User: What surface of the target does this binder cover? The target is a PemK/MazF family toxin of a type II toxin-antitoxin system from a Solirubrobacterales bacterium, and the design is a 91-residue minibinder.

Target: MIHRGGVYEAELPGAGPHPVVVLTREEAIPVLNSVTIALVTSTRRGHPAEVRLSGEQLDLHDESVINCDDLATVPKRLLGRSRGYLSVGELANLDRALRIALDLG

Starting design: KIKEEDLRRIIDRAVRRLREKFPDADEKEYKELFRHIAKIVLAQGMDDEDEIRELTKEMVSSNFGGKASEEVLERAADLMVEVIKEARALQ

Folding the sequences together gives this model.
């Protein structure tokens, strides 16, 4: 089952499997065919719209970040293996980074 | 739809019960986590107790790693099922 703040492998067109974080609000996930995701990357830029991750718990590189400036809407069928879930602290940072990325105050 | 005040009281009680057996469990962190889990379960309309238990164990593991023993995971899962039942009884 897909949850907001869950980290999944996604089969992205032209790139192969890539870790993503699901952003879609919980109540919509079961009824939508697609979800909005943010990419997880190992290239850290230091921007305020990045969220640093604890890599060992999620089977990620130590320098992995969520890049909230790089969002996409993808069909749920492209989400594969779960890598786990963001911690409560990482979710709070994600919410802050999304507000910055989308200029939501 | 449950009031935030009622959900908070239910969760506070559940975390106290967790800490009676596992006093090293951080009260503030478990309250925040249990609230987050409960909101997911209620928002998605999850009513399968086994699914609620598995979600709870996965999220406790993701947040605390090895600091949360298997005994803590199982107790947290039991308590979350009770939290959801109590929350739904108030609706």
């Amino acid at each position: 089952m897909i949850h907001r703040g869950g980290v999944y492998e996604a089969e992205l067109p032209g790139a192969g499997p890539h870790p993503v974080v699901v952003l879609t609000r919980e109540e919509a996930i079961p009824v939508l065919n697609s979800v909005t995701i943010a990419l997880v990357t190992s290239t850290r830029r230091g921007h305020p719209a990045e969220v640093r991750l604890s890599g060992e718990q999620l089977d990620l590189h130590d320098e992995s970040v969520i890049n909230c400036d790089d969002l996409a809407t993808v069909p749920k069928r492209l989400l594969g293996r779960s890598r786990g879930y963001l911690s409560v602290g990482e979710l709070a940072n994600l919410d802050r980074a999304l507000r910055i990325a989308l200029d939501l105050g | 739809k449950i009031k935030e005040e009622d959900l908070r009281r239910i969760i506070d009680r559940a975390v106290r019960r967790l800490r009676e057996k596992f006093p090293d469990a951080d009260e503030k962190e478990y309250k925040e986590l249990f609230r987050h889990i409960a909101k997911i379960v209620l928002a998605q309309g999850m009513d399968d107790e086994d699914e609620i238990r598995e979600l709870t164990k996965e999220m406790v593991s993701s947040n605390f790693g090895g600091k949360a023993s298997e005994e803590v995971l199982e107790r947290a899962a039991d308590l979350m099922v009770e939290v959801i039942k109590e929350a739904r009884a108030l609706q």

Expert: It covers adjoining patches. The binder's second helix lies against a largely polar patch around target H3 and E26 and a hydrophobic one formed by V88 and L91. Its third helix covers the target stretch from Y85 to V88. All structures and outcomes here are computed, with none measured by experiment.

User: What does A43N do as a first step?

Expert: It comes out behind in the prediction. Binder A43, on the second helix, only grazes target E26 and E27, and with asparagine the complex cannot be modelled reliably. The larger side chain may lack room, but that is an inference. The starting sequence remains the working design.

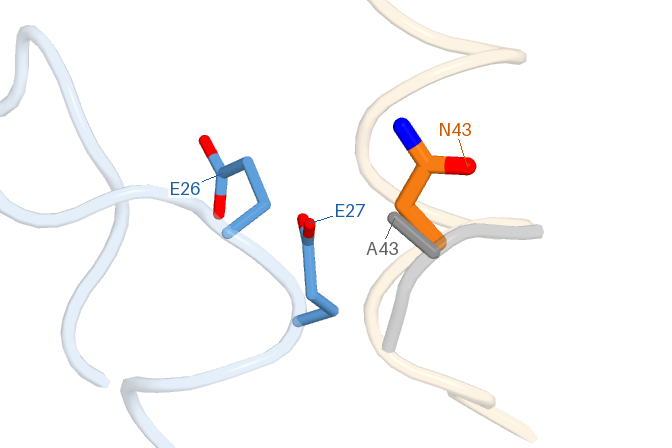
A43N beside target E26 and E27, with the old side chain gray, the new one orange and target residues blue. Only one of the repeated predictions is pictured each time, with dashes for its possible hydrogen bonds; some don't hold up in repeat predictions, and the text doesn't count them.

User: What about L33R, on the same helix?

Expert: L33R is predicted to weaken binding. The leucine rests against target V88, a natural pairing of hydrophobic side chains. The arginine variant has no dependable placement, perhaps because a charge suits that surface poorly, and the edit is dropped.

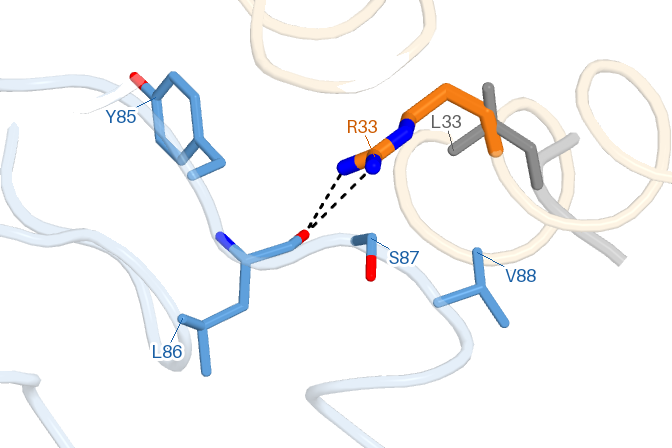
L33R with target Y85, L86, S87 and V88.

User: And L33M?

Expert: The prediction is about level. Methionine takes over the contact with target V88, while binder S62 loses its hydrogen bond to the backbone of target Y85. Another hydrophobic residue seems tolerable in this setting, but leucine stays.

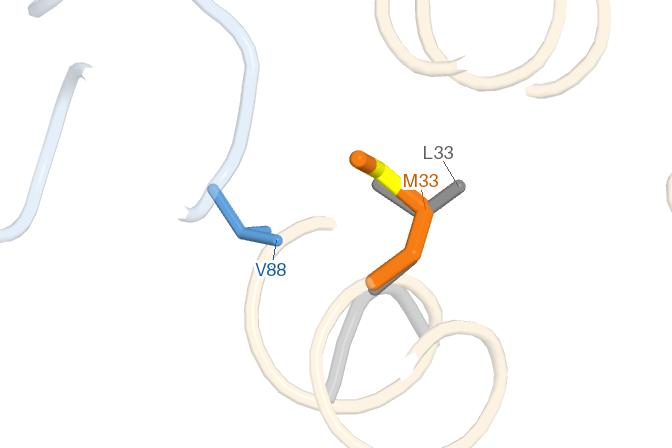
L33M next to target V88.

User: How does L33D fare?

Expert: It is predicted to diminish binding. Aspartate is short and charged, with little to replace leucine's greasy contact with target V88. That is a plausible cause, though there is no trustworthy structure to check it against. The working design is unchanged.

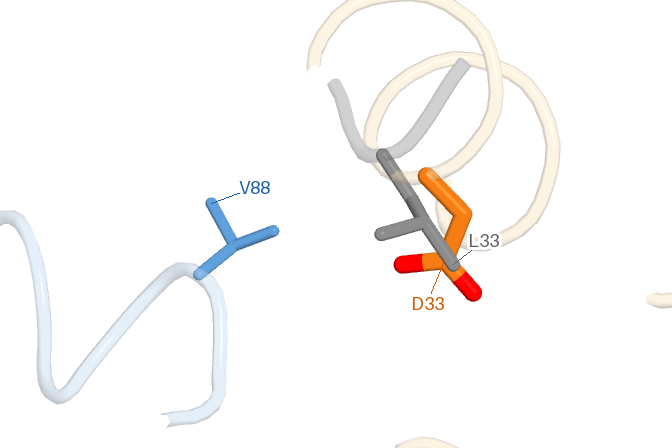
L33D next to target V88.

User: What happens with G65N, in the loop after the third helix?

Expert: G65N comes out far ahead in the prediction. Glycine only brushes target Q57, whereas asparagine forms a hydrogen bond with target S54. Elsewhere, binder A43 settles against target E26. The amide probably helps by reaching a polar partner that glycine, with no side chain, cannot. G65N joins the working design.

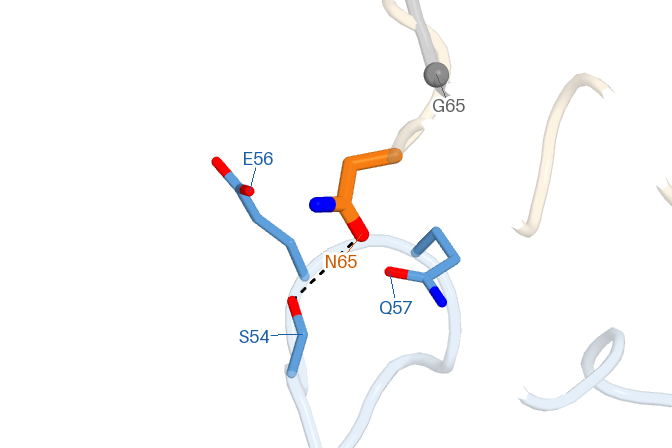
G65N with target S54, E56 and Q57.

User: With that in place, what does H36L do?

Expert: It is predicted to weaken binding greatly. On the second helix, leucine touches target L91 just as histidine does. Binder S61 gains a hydrogen bond to target Q57, and binder Q44 loses contact with target M1. These shifts do not readily explain so large a drop. Histidine is kept.

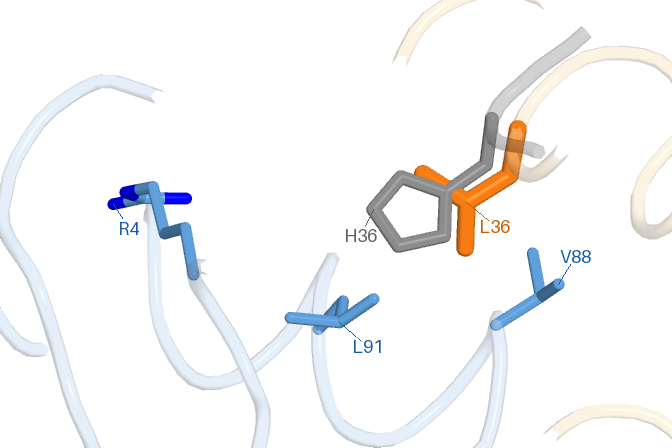
H36L among target R4, V88 and L91.

User: What does L33M do now that N65 is present?

Expert: This time it comes out behind in the prediction. Methionine still meets target V88, but binder Q44 loses its packing against target E26, as does binder L55 against target H3. Its different shape may shift the binder a little, and an edit's effect can evidently depend on the rest of the sequence. Leucine remains.

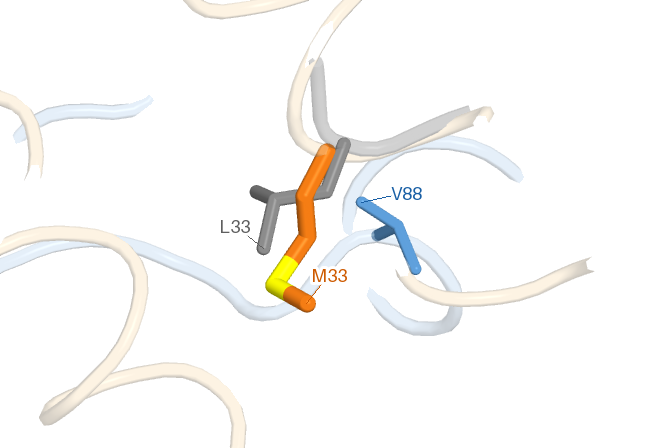
L33M beside target V88.

User: What about H36Q?

Expert: Predicted binding is weaker. Glutamine preserves the contact with target L91, but the hydrogen bond between binder N65 and target S54 disappears. That loss may contribute, although it occurs away from the edit. The working design keeps H36.

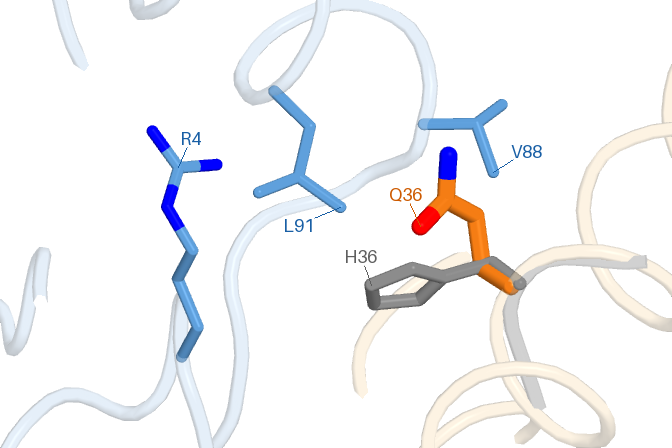
H36Q among target R4, V88 and L91.

User: How does Q44R turn out, near the end of the second helix?

Expert: It is predicted to boost binding greatly. Glutamine already lies against target M1, E26 and P30 and makes hydrogen bonds to H3, E26 and the backbone of I2. Arginine keeps this network, with a salt bridge to E26 in place of the neutral hydrogen bond. Pairing opposite charges likely accounts for the gain, even though binder A43 loses touch with target E27. The working design now carries Q44R+G65N.

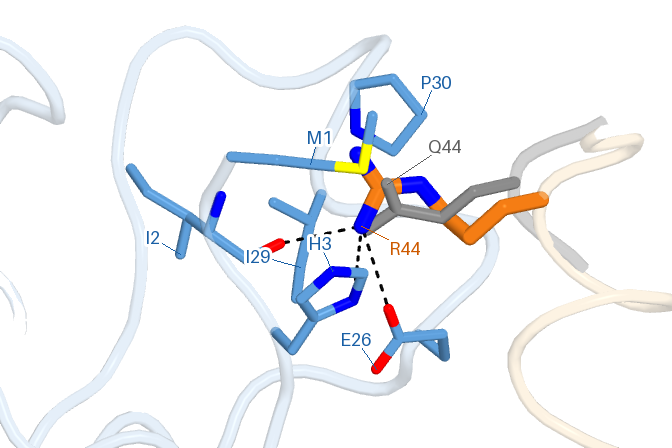
Q44R with target M1, I2, H3, E26, I29 and P30.

User: And H36R?

Expert: H36R comes out behind in the prediction. Arginine stays against target L91 and adds hydrogen bonds to the backbones of target G5 and L86. Binder E29 also reaches target V88, while binder L55 parts from target H3. The added bonds may not repay the cost of fitting in a long, charged side chain, and the edit is left out.

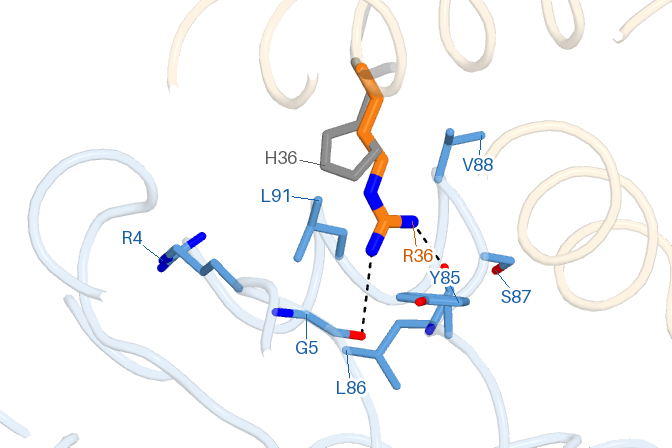
H36R with nearby target residues, including G5, L86, V88 and L91.

User: What does R44K do?

Expert: It is predicted to diminish binding sharply. Lysine retains the salt bridge to target E26 and the hydrogen bonds to target I2 and H3, but its packing shifts from E26 to H3. Binder S62 also loses its bond to the target Y85 backbone, while binder E29 gains contact with target V88. Positive charge alone seems insufficient, and arginine's broad, flat tip may fit this site better. R44 stays.

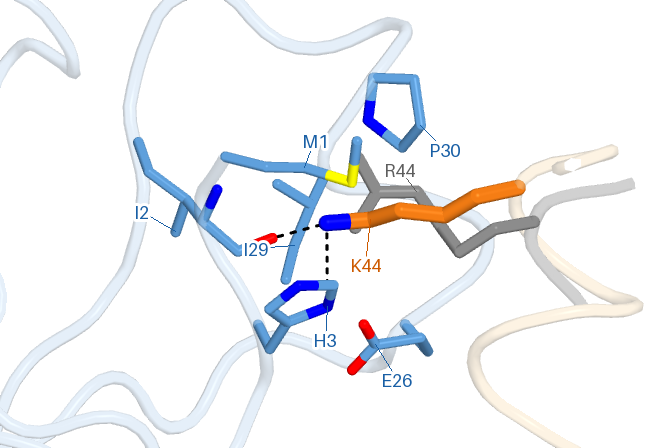
R44K with target M1, I2, H3, E26, I29 and P30.

User: On the third helix, what about M59K?

Expert: That step is predicted to weaken binding. Either side chain lies against target Y85. Binder H36 picks up target V88, and binder A43 loses target E26. Methionine's uncharged, sulfur-containing chain probably suits the aromatic ring better here, and it is retained.

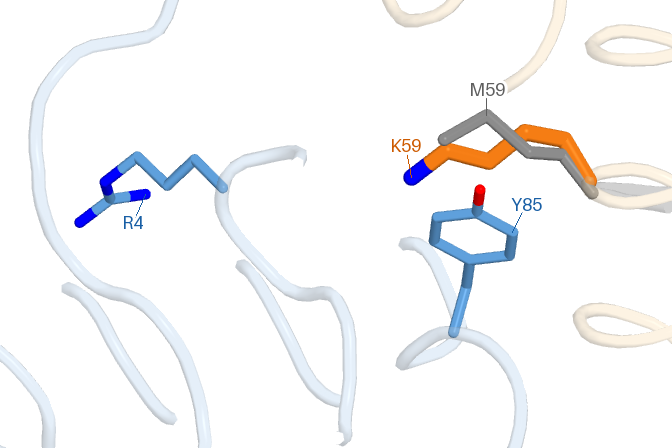
M59K beside target R4 and Y85.

User: How does N63Q compare?

Expert: It falls behind the working design in the prediction. Like asparagine, glutamine touches target S87 and bonds to the backbone of target V88, but binder E32 loses its contact with V88. The extra length may nudge the neighbouring helix away, so N63 is kept.

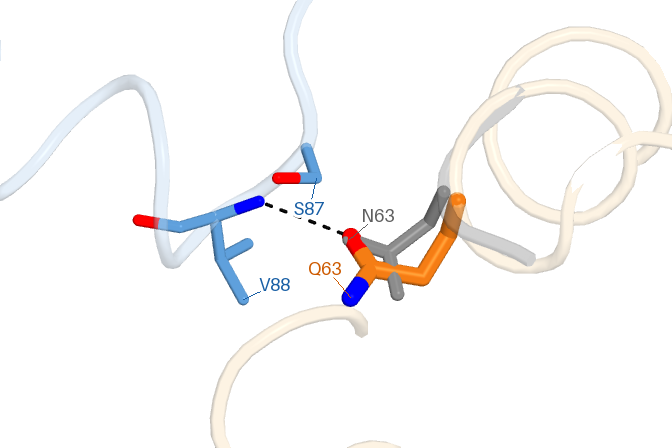
N63Q beside target S87 and V88.

User: And E58D?

Expert: Predicted binding is essentially unchanged. The shorter aspartate still touches target Y85 but gives up glutamate's hydrogen bond to it, which suggests that this bond adds little. The working design keeps E58.

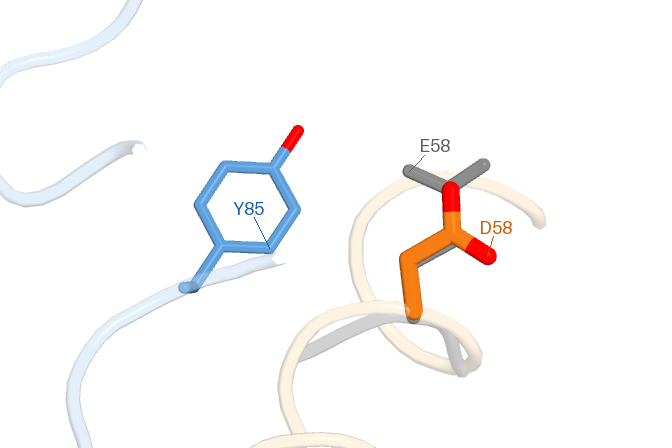
E58D next to target Y85.

User: What does L33D do in the current working design?

Expert: It comes out far behind in the prediction and is discarded. Leucine sits against target V88, while the aspartate variant again yields no reliable complex. A carboxylate is costly to pull out of water, and a valine offers nothing in return, which may be the reason.

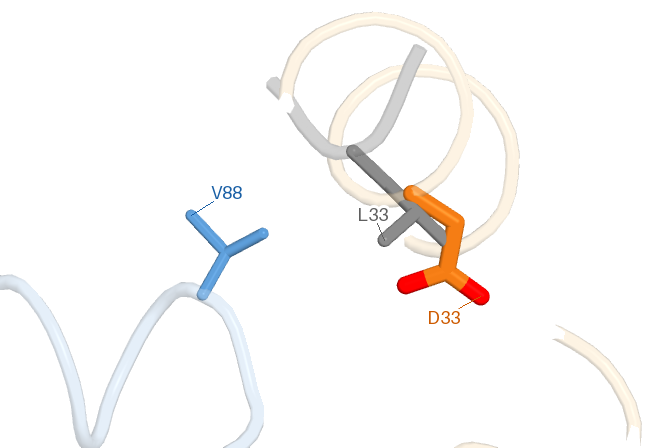
L33D beside target V88.

User: And L33K?

Expert: Lysine is predicted to weaken binding severely. Its placement is too uncertain to say what replaces leucine's contact with target V88. Taken with arginine and aspartate, it suggests that charge of either sign is unwelcome here, and leucine stays.

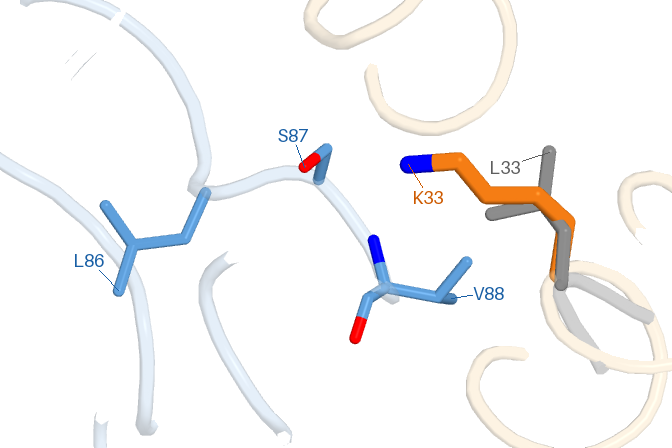
L33K laid onto the earlier design's pose, with target L86, S87 and V88.

User: What happens with S62A?

Expert: S62A is predicted to diminish binding. Alanine still touches target Y85 from the third helix, but it lacks the hydroxyl that bonds to that residue's backbone. With no other contact changing, the missing bond is the likely cause. Serine is retained.

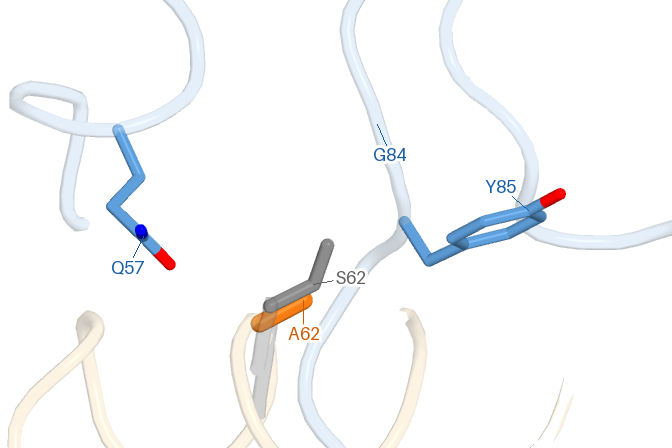
S62A with target Q57, G84 and Y85.

User: What about N63D?

Expert: It makes no real difference to the prediction. Aspartate preserves both the contact with target S87 and the hydrogen bond to the target V88 backbone. Set beside N63Q, this suggests that length matters more than charge here. The edit is not carried forward.

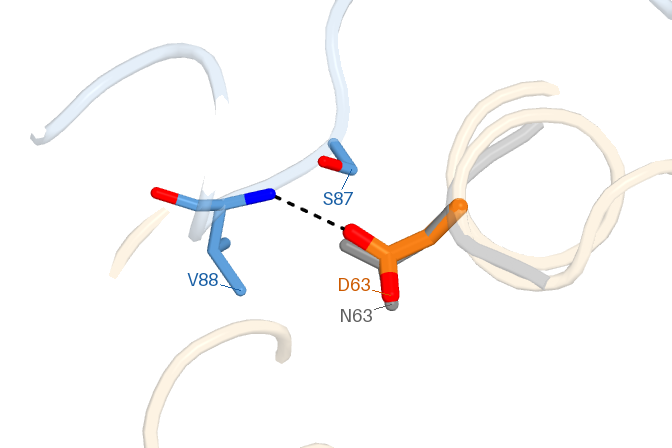
N63D beside target S87 and V88.

User: How does I40T fare, on the second helix?

Expert: I40T is predicted to strengthen binding. Threonine lies against target H3 and E26 as isoleucine does, and binder R44 now nestles against H3 too. A smaller, more polar side chain may suit these polar neighbours and leave the arginine room to settle. The edit enters the working design.

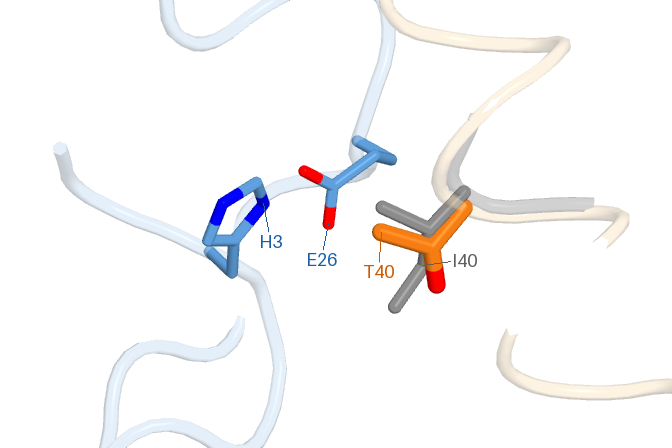
I40T beside target H3 and E26.

User: Which design is best overall?

Expert: The one carrying I40T+Q44R+G65N, which comes out far ahead of the starting design in the prediction.

Final design: KIKEEDLRRIIDRAVRRLREKFPDADEKEYKELFRHIAKTVLARGMDDEDEIRELTKEMVSSNFNGKASEEVLERAADLMVEVIKEARALQ

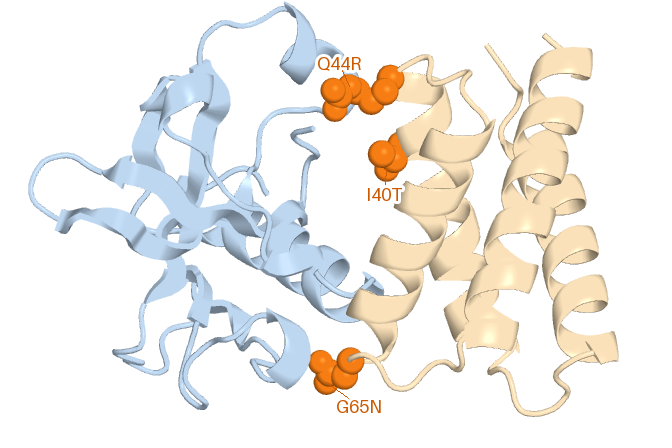
The final complex, with the target pale blue, the binder pale orange and the side chains of I40T+Q44R+G65N as orange spheres.

User: So what does this target want from a binder?

Expert: At the polar patch, the predictions favor arginine at binder position 44, pairing with target E26 and bonding to target H3 and the I2 backbone, with threonine nearby at 40 and alanine at 43. In the binder's loop they favor asparagine at 65, which reaches target S54. Binder S61 and the G66 backbone also bond to target Q57 in the final model, though no edit tests them.

Along target Y85 to V88, they favor methionine at binder 59, a serine hydroxyl at 62 and a short hydrogen-bonding side chain, asparagine or aspartate, at 63. Either acidic residue serves at 58. At the hydrophobic patch, they favor leucine at binder 33 against target V88 and histidine at binder 36 against target L91.

On the binder, the predictions argue against charge at 33, lysine at 44 or 59, asparagine at 43, alanine at 62, glutamine at 63, and leucine, glutamine or arginine at 36. They favor side chains that fit in shape as well as chemistry, since a matching charge or an extra hydrogen bond is not always enough.